# Side-chain replacements in a minibinder against a DUF4198 protein

The target was a bacterial DUF4198 domain-containing protein.

Target sequence: MKGMLKCVGLSAVLVATTAFAHHGWSEYDSSKALQLQGTIEESGYSHPHGFVRLKTADKTWNVVLAPPSRMENRGLTKEMLKVGNQASVVGYQNRSKPEELRAERITIGDKTTELR

Starting binder: SRAEEEARKAILKPILLRRLIRRVRKYASNKRTRRRLIRIVREYQRNPGADAYEFYLQMASVIKRQMRKSSKRERRRLMKILKLLRYFMDKVGW

Folding the sequences together gives this model.
Amino acid sequence: MKGMLKCVGLSAVLVATTAFAHHGWSEYDSSKALQLQGTIEESGYSHPHGFVRLKTADKTWNVVLAPPSRMENRGLTKEMLKVGNQASVVGYQNRSKPEELRAERITIGDKTTELR
Amino acid sequence: SRAEEEARKAILKPILLRRLIRRVRKYASNKRTRRRLIRIVREYQRNPGADAYEFYLQMASVIKRQMRKSSKRERRRLMKILKLLRYFMDKVGW
């Protein structure tokens, strides 16, 4: 440990602390992108981030979206997220919450919005 | 790339948190509220595992509570703090 501190604080110990982008994308399994398709049963368009509950064939997912300003700037409106709309998402499952997915991309109708 | 994005966020985070403290000092006129907001930011800075979502909720709760008992002028000043907090969430926190 002492020798690693002498070698400038970019060692494995410092790397463990740098993962602290504070429960950002690191909480999700980035090794396996999932694609979901289903119907929006509930949605939110508020700070600090939006969400949809997406009913798929297998189960209902809690889909984490982007902050409202990012969604609006990229053309994903609150109206597009209304209950009953069909949506397709690509994202990554939470490592510890099997029904939660953070979306990198969402498609409603013929519009695909990048959320990352 | 995603690695480049995470590196940019790591550089930007301390800059925005320092800016947030400065804005709290400038625009939060009530001393108790100002001290509480600064304490929340400093605790977030010191804890590498801190949840940015929880940080937002703590800050926003204090700001909005103060806004409810403030003049129109003071509410506009407090909104400047809240806007920077939301920008932080967009660029770094989320």

All structures and outcomes here came from computed predictions, not from measurements of affinity.

## 1. Y53→D/L57→F/R86→W

In binder helix 3, Y53 lay against target P48 and H49, while L57 had no lasting contact. R86, in helix 4, rested on target H47. The candidate was superior by the score and became the best design so far.

The pose shifted, with D53 hydrogen-bonding to H49, F57 reaching P48 and W86 covering H47. Aromatic faces suit proline and histidine rings, and a carboxylate can accept a hydrogen bond from histidine, so any of the three replacements may have contributed.

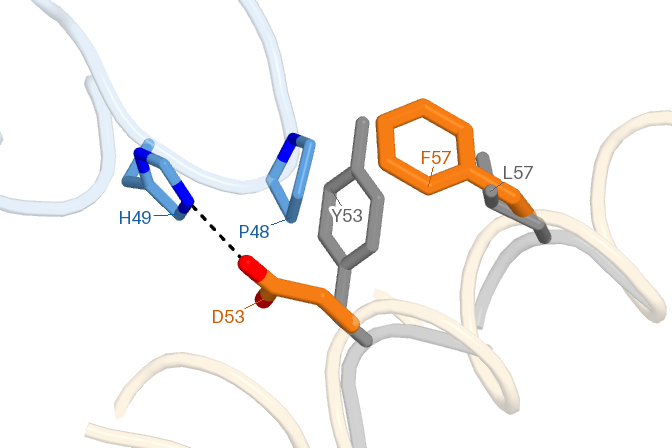
Y53→D and L57→F beside target P48 and H49, with old side chains gray, new ones orange and target residues blue. Each close-up shows one of several predicted models, with close polar atoms joined by dashes; only those that persist from model to model count as bonds in the text.

## 2. D53→Q/D90→S/V92→S

Binder D53 hydrogen-bonded to target H49. In helix 4, D90 touched target P67 and held R70 through a salt bridge and a backbone hydrogen bond, while binder V92 had no steady partner. These replacements were expected to hurt greatly and were dropped.

No reliable pose emerged. Serine cannot supply the charge that paired with R70, a plausible cause, though the other replacements may have shared the blame.

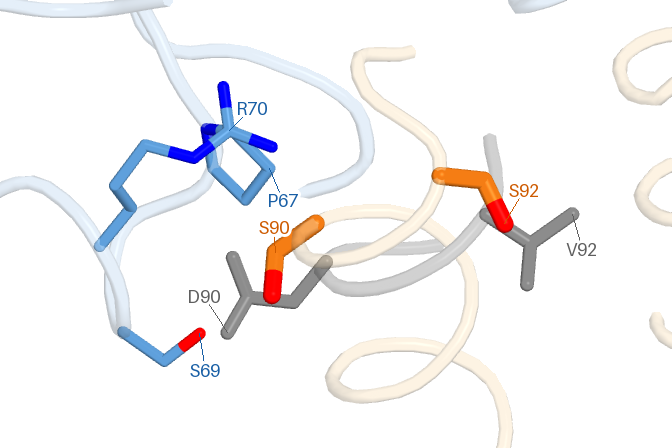
D90→S and V92→S, with target P67, S69 and R70.

## 3. F57→A/W86→R/Y87→L

Binder F57 sat on target P48 and binder W86 on target H47, while Y87 in helix 4 made no regular contact. The candidate was inferior by the score to the best design so far and was not kept.

In a shifted pose, R86 still reached H47, but neither A57 nor L87 engaged the target. Losing aromatic cover over H47 and P48 probably mattered.

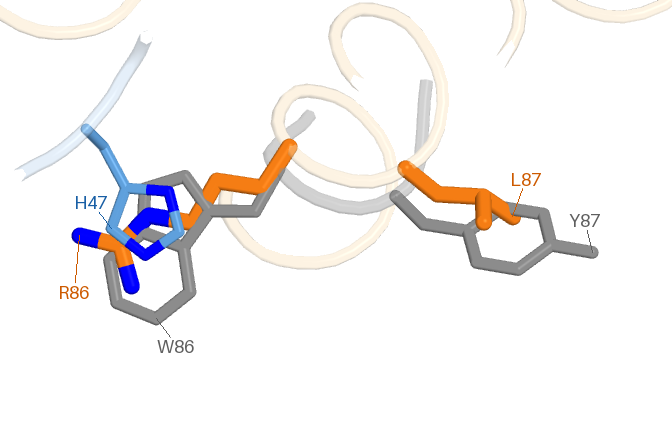
W86→R and Y87→L, with target H47.

## 4. F57→L

Binder F57, the ring against target P48, went back to the original leucine. A weaker binder was expected, so phenylalanine stayed.

L57 made no persistent contact. This single replacement suggested that hydrophobicity alone was insufficient: a flat ring probably met the proline better than a branched side chain could.

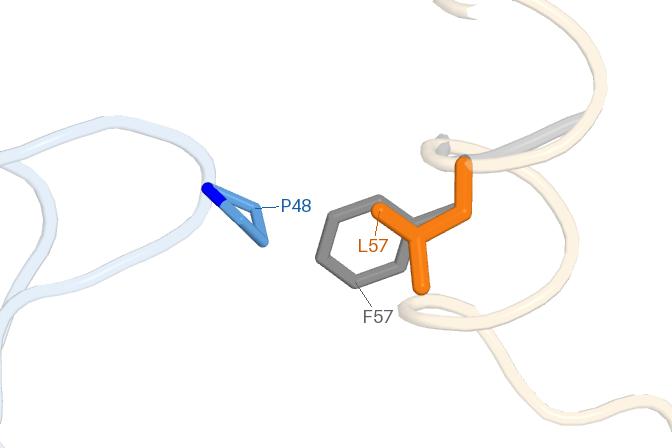
F57→L beside target P48.

## 5. F57→A

The same helix 3 ring on target P48 was cut back to a methyl group. The replacement was expected to hurt and was discarded.

A57 fell short of the target, consistent with a need for the ring. Removing it was enough to set the design back without the other replacements of candidate 3.

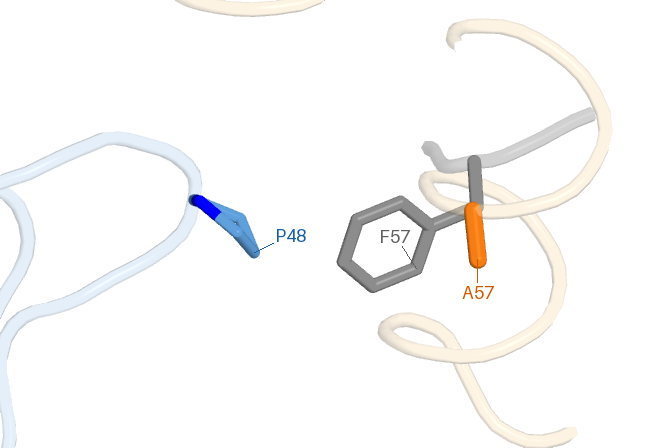
F57→A beside target P48.

## 6. E6→N/F57→D/D90→L

E6, in binder helix 1, had no steady contact, F57 covered target P48, and binder D90 engaged target P67 and R70. By the score this candidate was far inferior, and the best design so far stood.

The binder could not be placed with confidence. Putting a charge where the ring had been and removing the charge opposite R70 were both plausible causes.

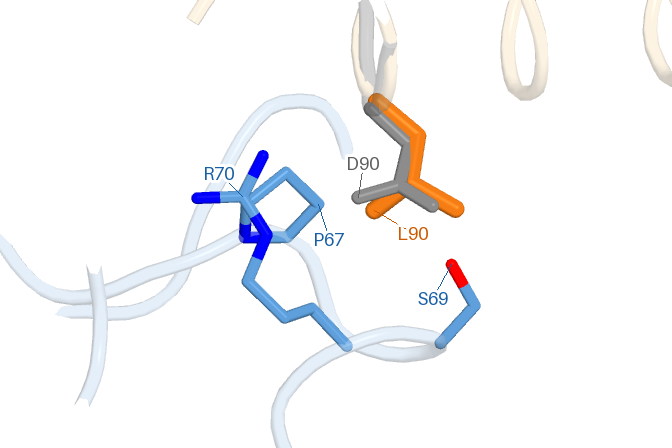
D90→L laid onto the earlier pose, with target P67, S69 and R70.

## 7. R2→W/G93→N

R2, in binder helix 1, formed a salt bridge with target E104 and leaned on the like-charged R116. G93, at the end of binder helix 4, only grazed target H23 and G24. The candidate was expected to be a stronger binder, and both replacements were carried forward.

The pose shifted. W2 lay against target W25, S30, Y92 and R116, and binder N93 made a backbone hydrogen bond with target R102. The binder's terminal W94 left target H49 and lost its hydrogen bond to R70, but gained contacts with W25 and L65. The benefit could have come from either replacement, perhaps through this reseating of the terminus.

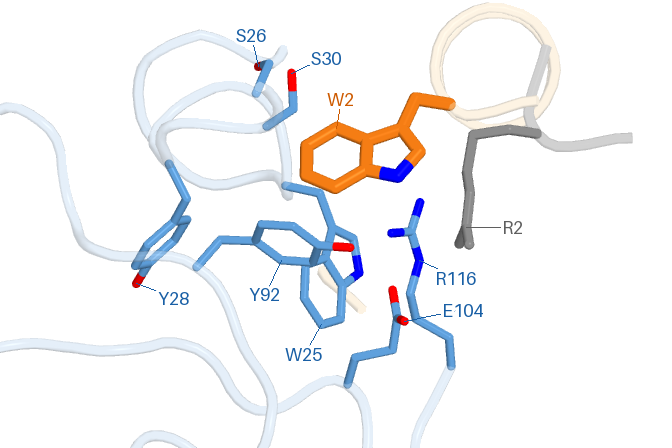
R2→W among target W25, S30, Y92, E104 and R116.

## 8. A10→M/D51→L

Neither A10 in binder helix 1 nor D51 in the loop before helix 3 touched the target consistently. The pair proved far inferior by the score and was abandoned.

The prediction gave no dependable pose, and lost contacts did not explain why. An effect on the binder's own fold was possible.

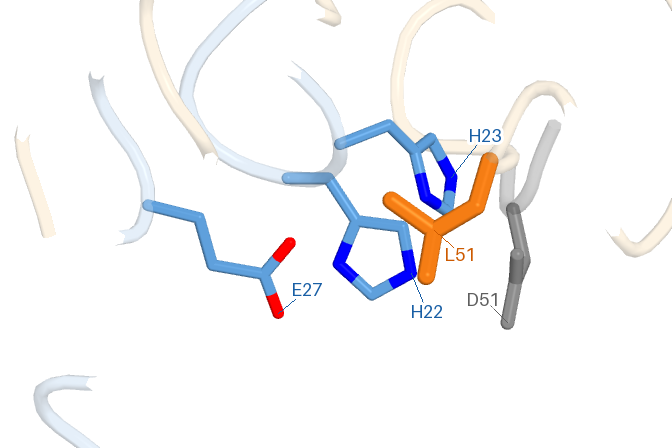
D51→L laid onto the earlier pose, with target H22, H23 and E27.

## 9. W2→R

Binder W2, which rested on target W25, S30, Y92 and R116, reverted to arginine while binder N93 remained. The reversal was expected to help, and this became the best design so far.

In a shifted pose, R2 regained its salt bridge with target E104, although binder E5 lost its own with target R116. Charge pairing apparently suited position 2 better than broad aromatic contact. The design now differed from candidate 1 only by G93→N, which pointed to asparagine as the useful part of candidate 7.

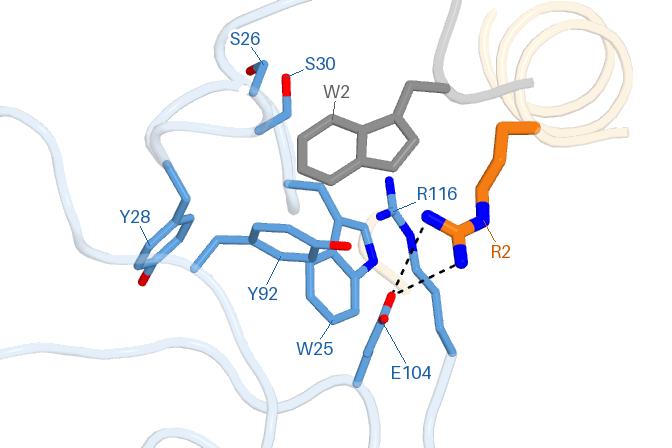
W2→R among target W25, S30, Y92, E104 and R116.

## 10. V62→I/N93→I

V62, in binder helix 3, had no stable contact. Binder N93 hydrogen-bonded to the backbone of target G24 and made a backbone hydrogen bond with R102. The candidate was expected to be a weaker binder and was set aside.

I93 merely brushed the target, and as the pose moved, binder D53 traded target H49 for a salt bridge with R102, close to the like-charged E27. Isoleucine has no polar side-chain group, which probably cost the bond to G24, though V62→I was not tested separately.

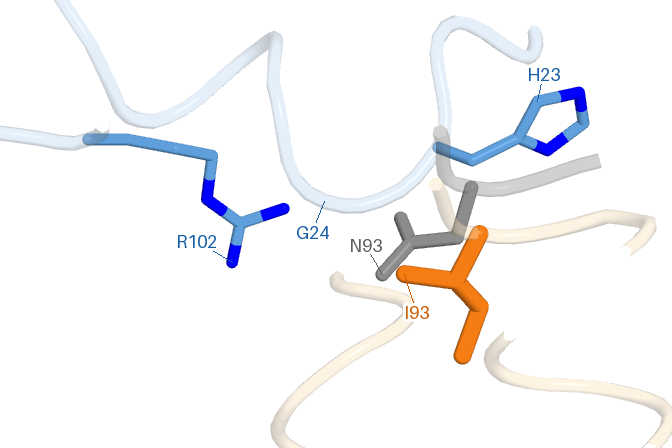
N93→I with target H23, G24 and R102.

## 11. Q45→R/W86→Y/N93→I

Q45, in binder helix 2, had no regular partner. Binder W86 covered target H47, and binder N93 bonded to target G24 and R102. Together the replacements were expected to hurt badly, and none was kept.

R45 found no partner and Y86 retained H47, but I93 lost the hydrogen bonds. The shifted pose also broke contacts from binder D53, Y56 and W94 to target H49, H47 and W25, respectively. This wider loosening may explain the size of the setback.

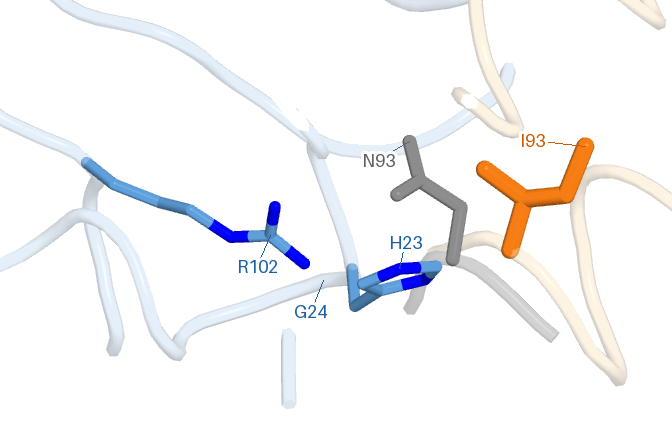
N93→I near target H23, G24 and R102.

## 12. D90→N/W94→R

Binder D90 paired with target R70. The terminal W94 nestled among target W25, V64, L65, A66, P67, R102 and L115. A much weaker binder was expected, leaving the best design so far unchanged.

The binder adopted a different pose, with N90 disengaged and R94 against target R116, near the positive R70 and R74. Removing an acid and adding a base probably suited this arginine-rich surface poorly, as did withdrawing the large ring from a mostly nonpolar site.

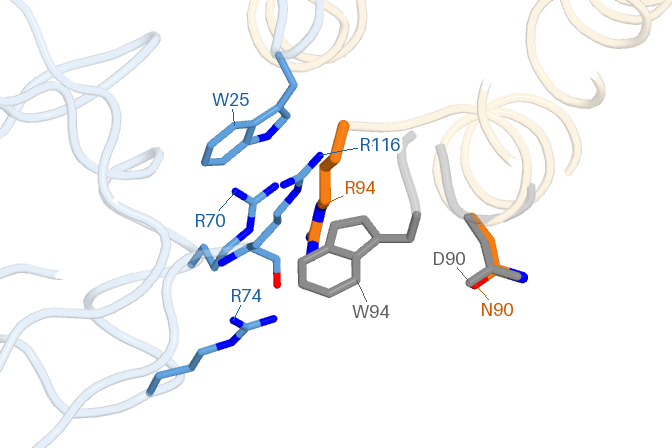
W94→R and D90→N with target W25, R70, R74 and R116, the old binder laid onto the new pose.

## 13. E6→V/A50→G/F57→R

Binder E6 lightly touched target W25 and R116, the binder's loop residue A50 skimmed target H23, and binder F57 covered target P48. Far inferior by the score, this candidate was rejected.

None of the new side chains held the target. The pose shifted, costing binder D53 its bond to target H49 and binder N93 its bond to target R102. Losing F57 likely contributed, and glycine may have loosened the loop.

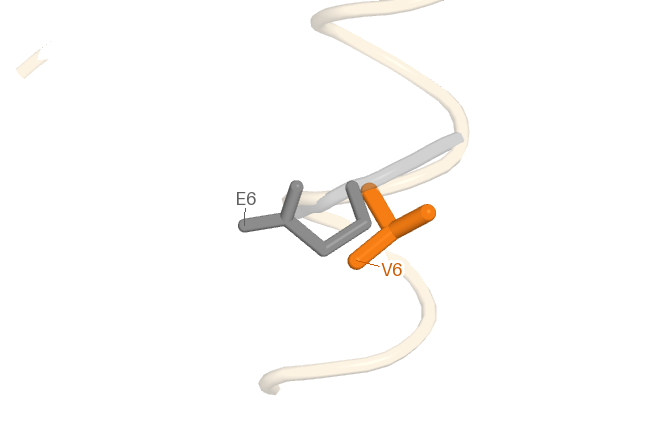
E6→V, with the old binder laid onto the new pose and no target residue close enough to draw.

## 14. F57→A/W86→Y/N93→I

Binder F57 and W86 lay on target P48 and H47, and binder N93 bonded to target G24 and R102. The combination was expected to hurt and was not adopted.

A57 lost P48, Y86 kept H47, and I93 made only glancing contact. Lost packing and hydrogen bonds were the likely causes. Candidate 11 shared two of these replacements yet fell further, a difference the contacts did not clearly explain.

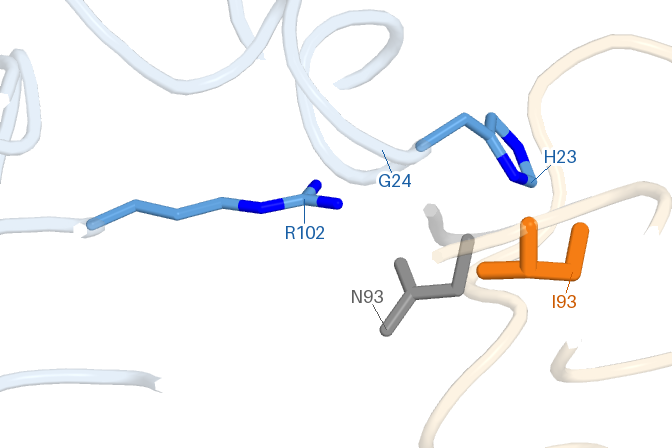
N93→I alongside target H23, G24 and R102.

## 15. Y44→F/N93→Q

Y44, in binder helix 2, just reached target H23, while binder N93 held target G24 and R102. The result was inferior by the score, so both earlier residues stayed.

F44 had no lasting contact and Q93 only grazed R102. In the shifted pose, binder W94 slid from target W25, L65 and A66 toward H49. Glutamine keeps the amide but is one carbon longer, so length may have mattered as well as polarity, although Y44→F could also have contributed.

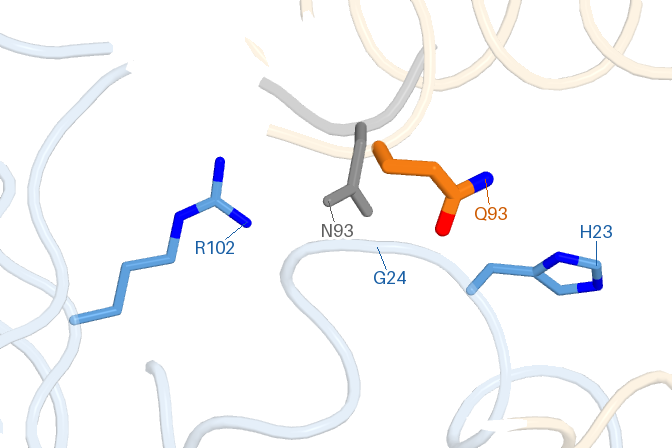
N93→Q with target H23, G24 and R102.

## 16. K9→F/W86→L

K9, in binder helix 1, brushed target W25, and binder W86 rested on target H47. This candidate was expected to be a far weaker binder and went no further.

F9 found no partner. L86 still touched H47, but the pose moved, and binder M89, N93 and W94 lost target P48, G24 and V64, respectively. Tryptophan's bulk may have helped position helix 4, though its effect was not separated from that of K9→F.

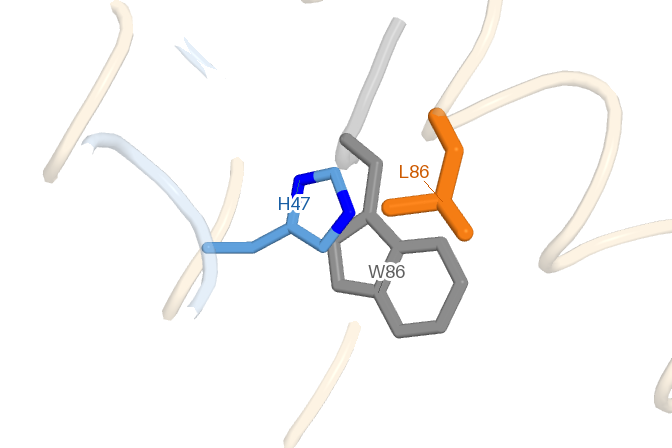
W86→L beside target H47.

## 17. W94→Y

The binder's last residue, W94, contacted target W25, V64 through P67, R102 and L115. Tyrosine was inferior by the score, and tryptophan was retained.

Y94 kept V64, P67 and R102 and hydrogen-bonded to target H49, R70 and R102, but no longer reached W25, L65, A66 or L115. Binder N93 also lost its bond to target G24. The new polar contacts apparently could not make up for the smaller ring.

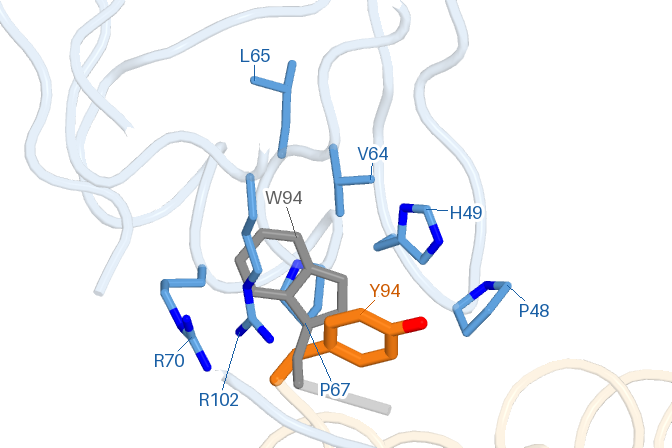
W94→Y among target H49, V64, L65, P67, R70 and R102.

## The resulting design and the target's preferences

Candidate 9 was the best overall, carrying Y53→D/L57→F/R86→W/G93→N. It was far superior to the start by the score, and its interface was predicted with confidence.

Final binder: SRAEEEARKAILKPILLRRLIRRVRKYASNKRTRRRLIRIVREYQRNPGADADEFYFQMASVIKRQMRKSSKRERRRLMKILKLLWYFMDKVNW

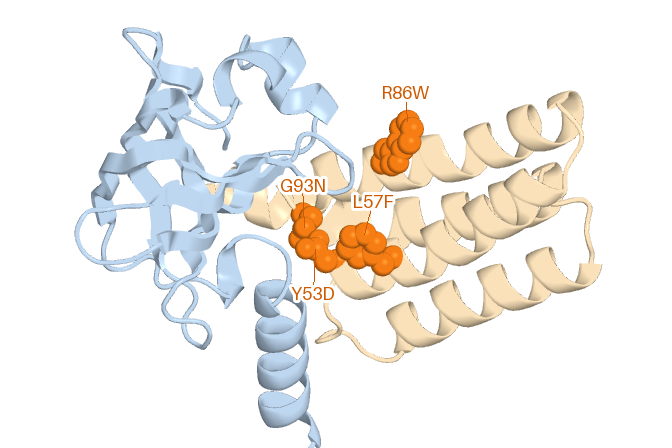
The final complex, with the target pale blue, the binder pale orange and side chains that differ from the start as orange spheres.

The predictions favored aromatic and nonpolar cover over the target's H47 and P48, supplied by binder Y56, F57, W86 and M89, with D53 hydrogen-bonding to target H49. The evidence was clearest for F57, where leucine and alanine each fell short alone. At the binder's terminus, they favored a short amide at 93, facing target G24 and R102, and tryptophan at 94, spanning the patch from target W25 to V64–P67. Complementary charges completed the interface, with binder R2 opposite target E104 and binder D90 opposite target R70, though D90 was never replaced alone.

The predictions argued against smaller side chains at binder positions 57 and 94 and against tryptophan at 2, despite its broader contact. With less certainty, because other replacements came along, they also disfavored isoleucine or glutamine at 93, a neutral residue at 90, a positive one at 94, and giving up tryptophan at 86.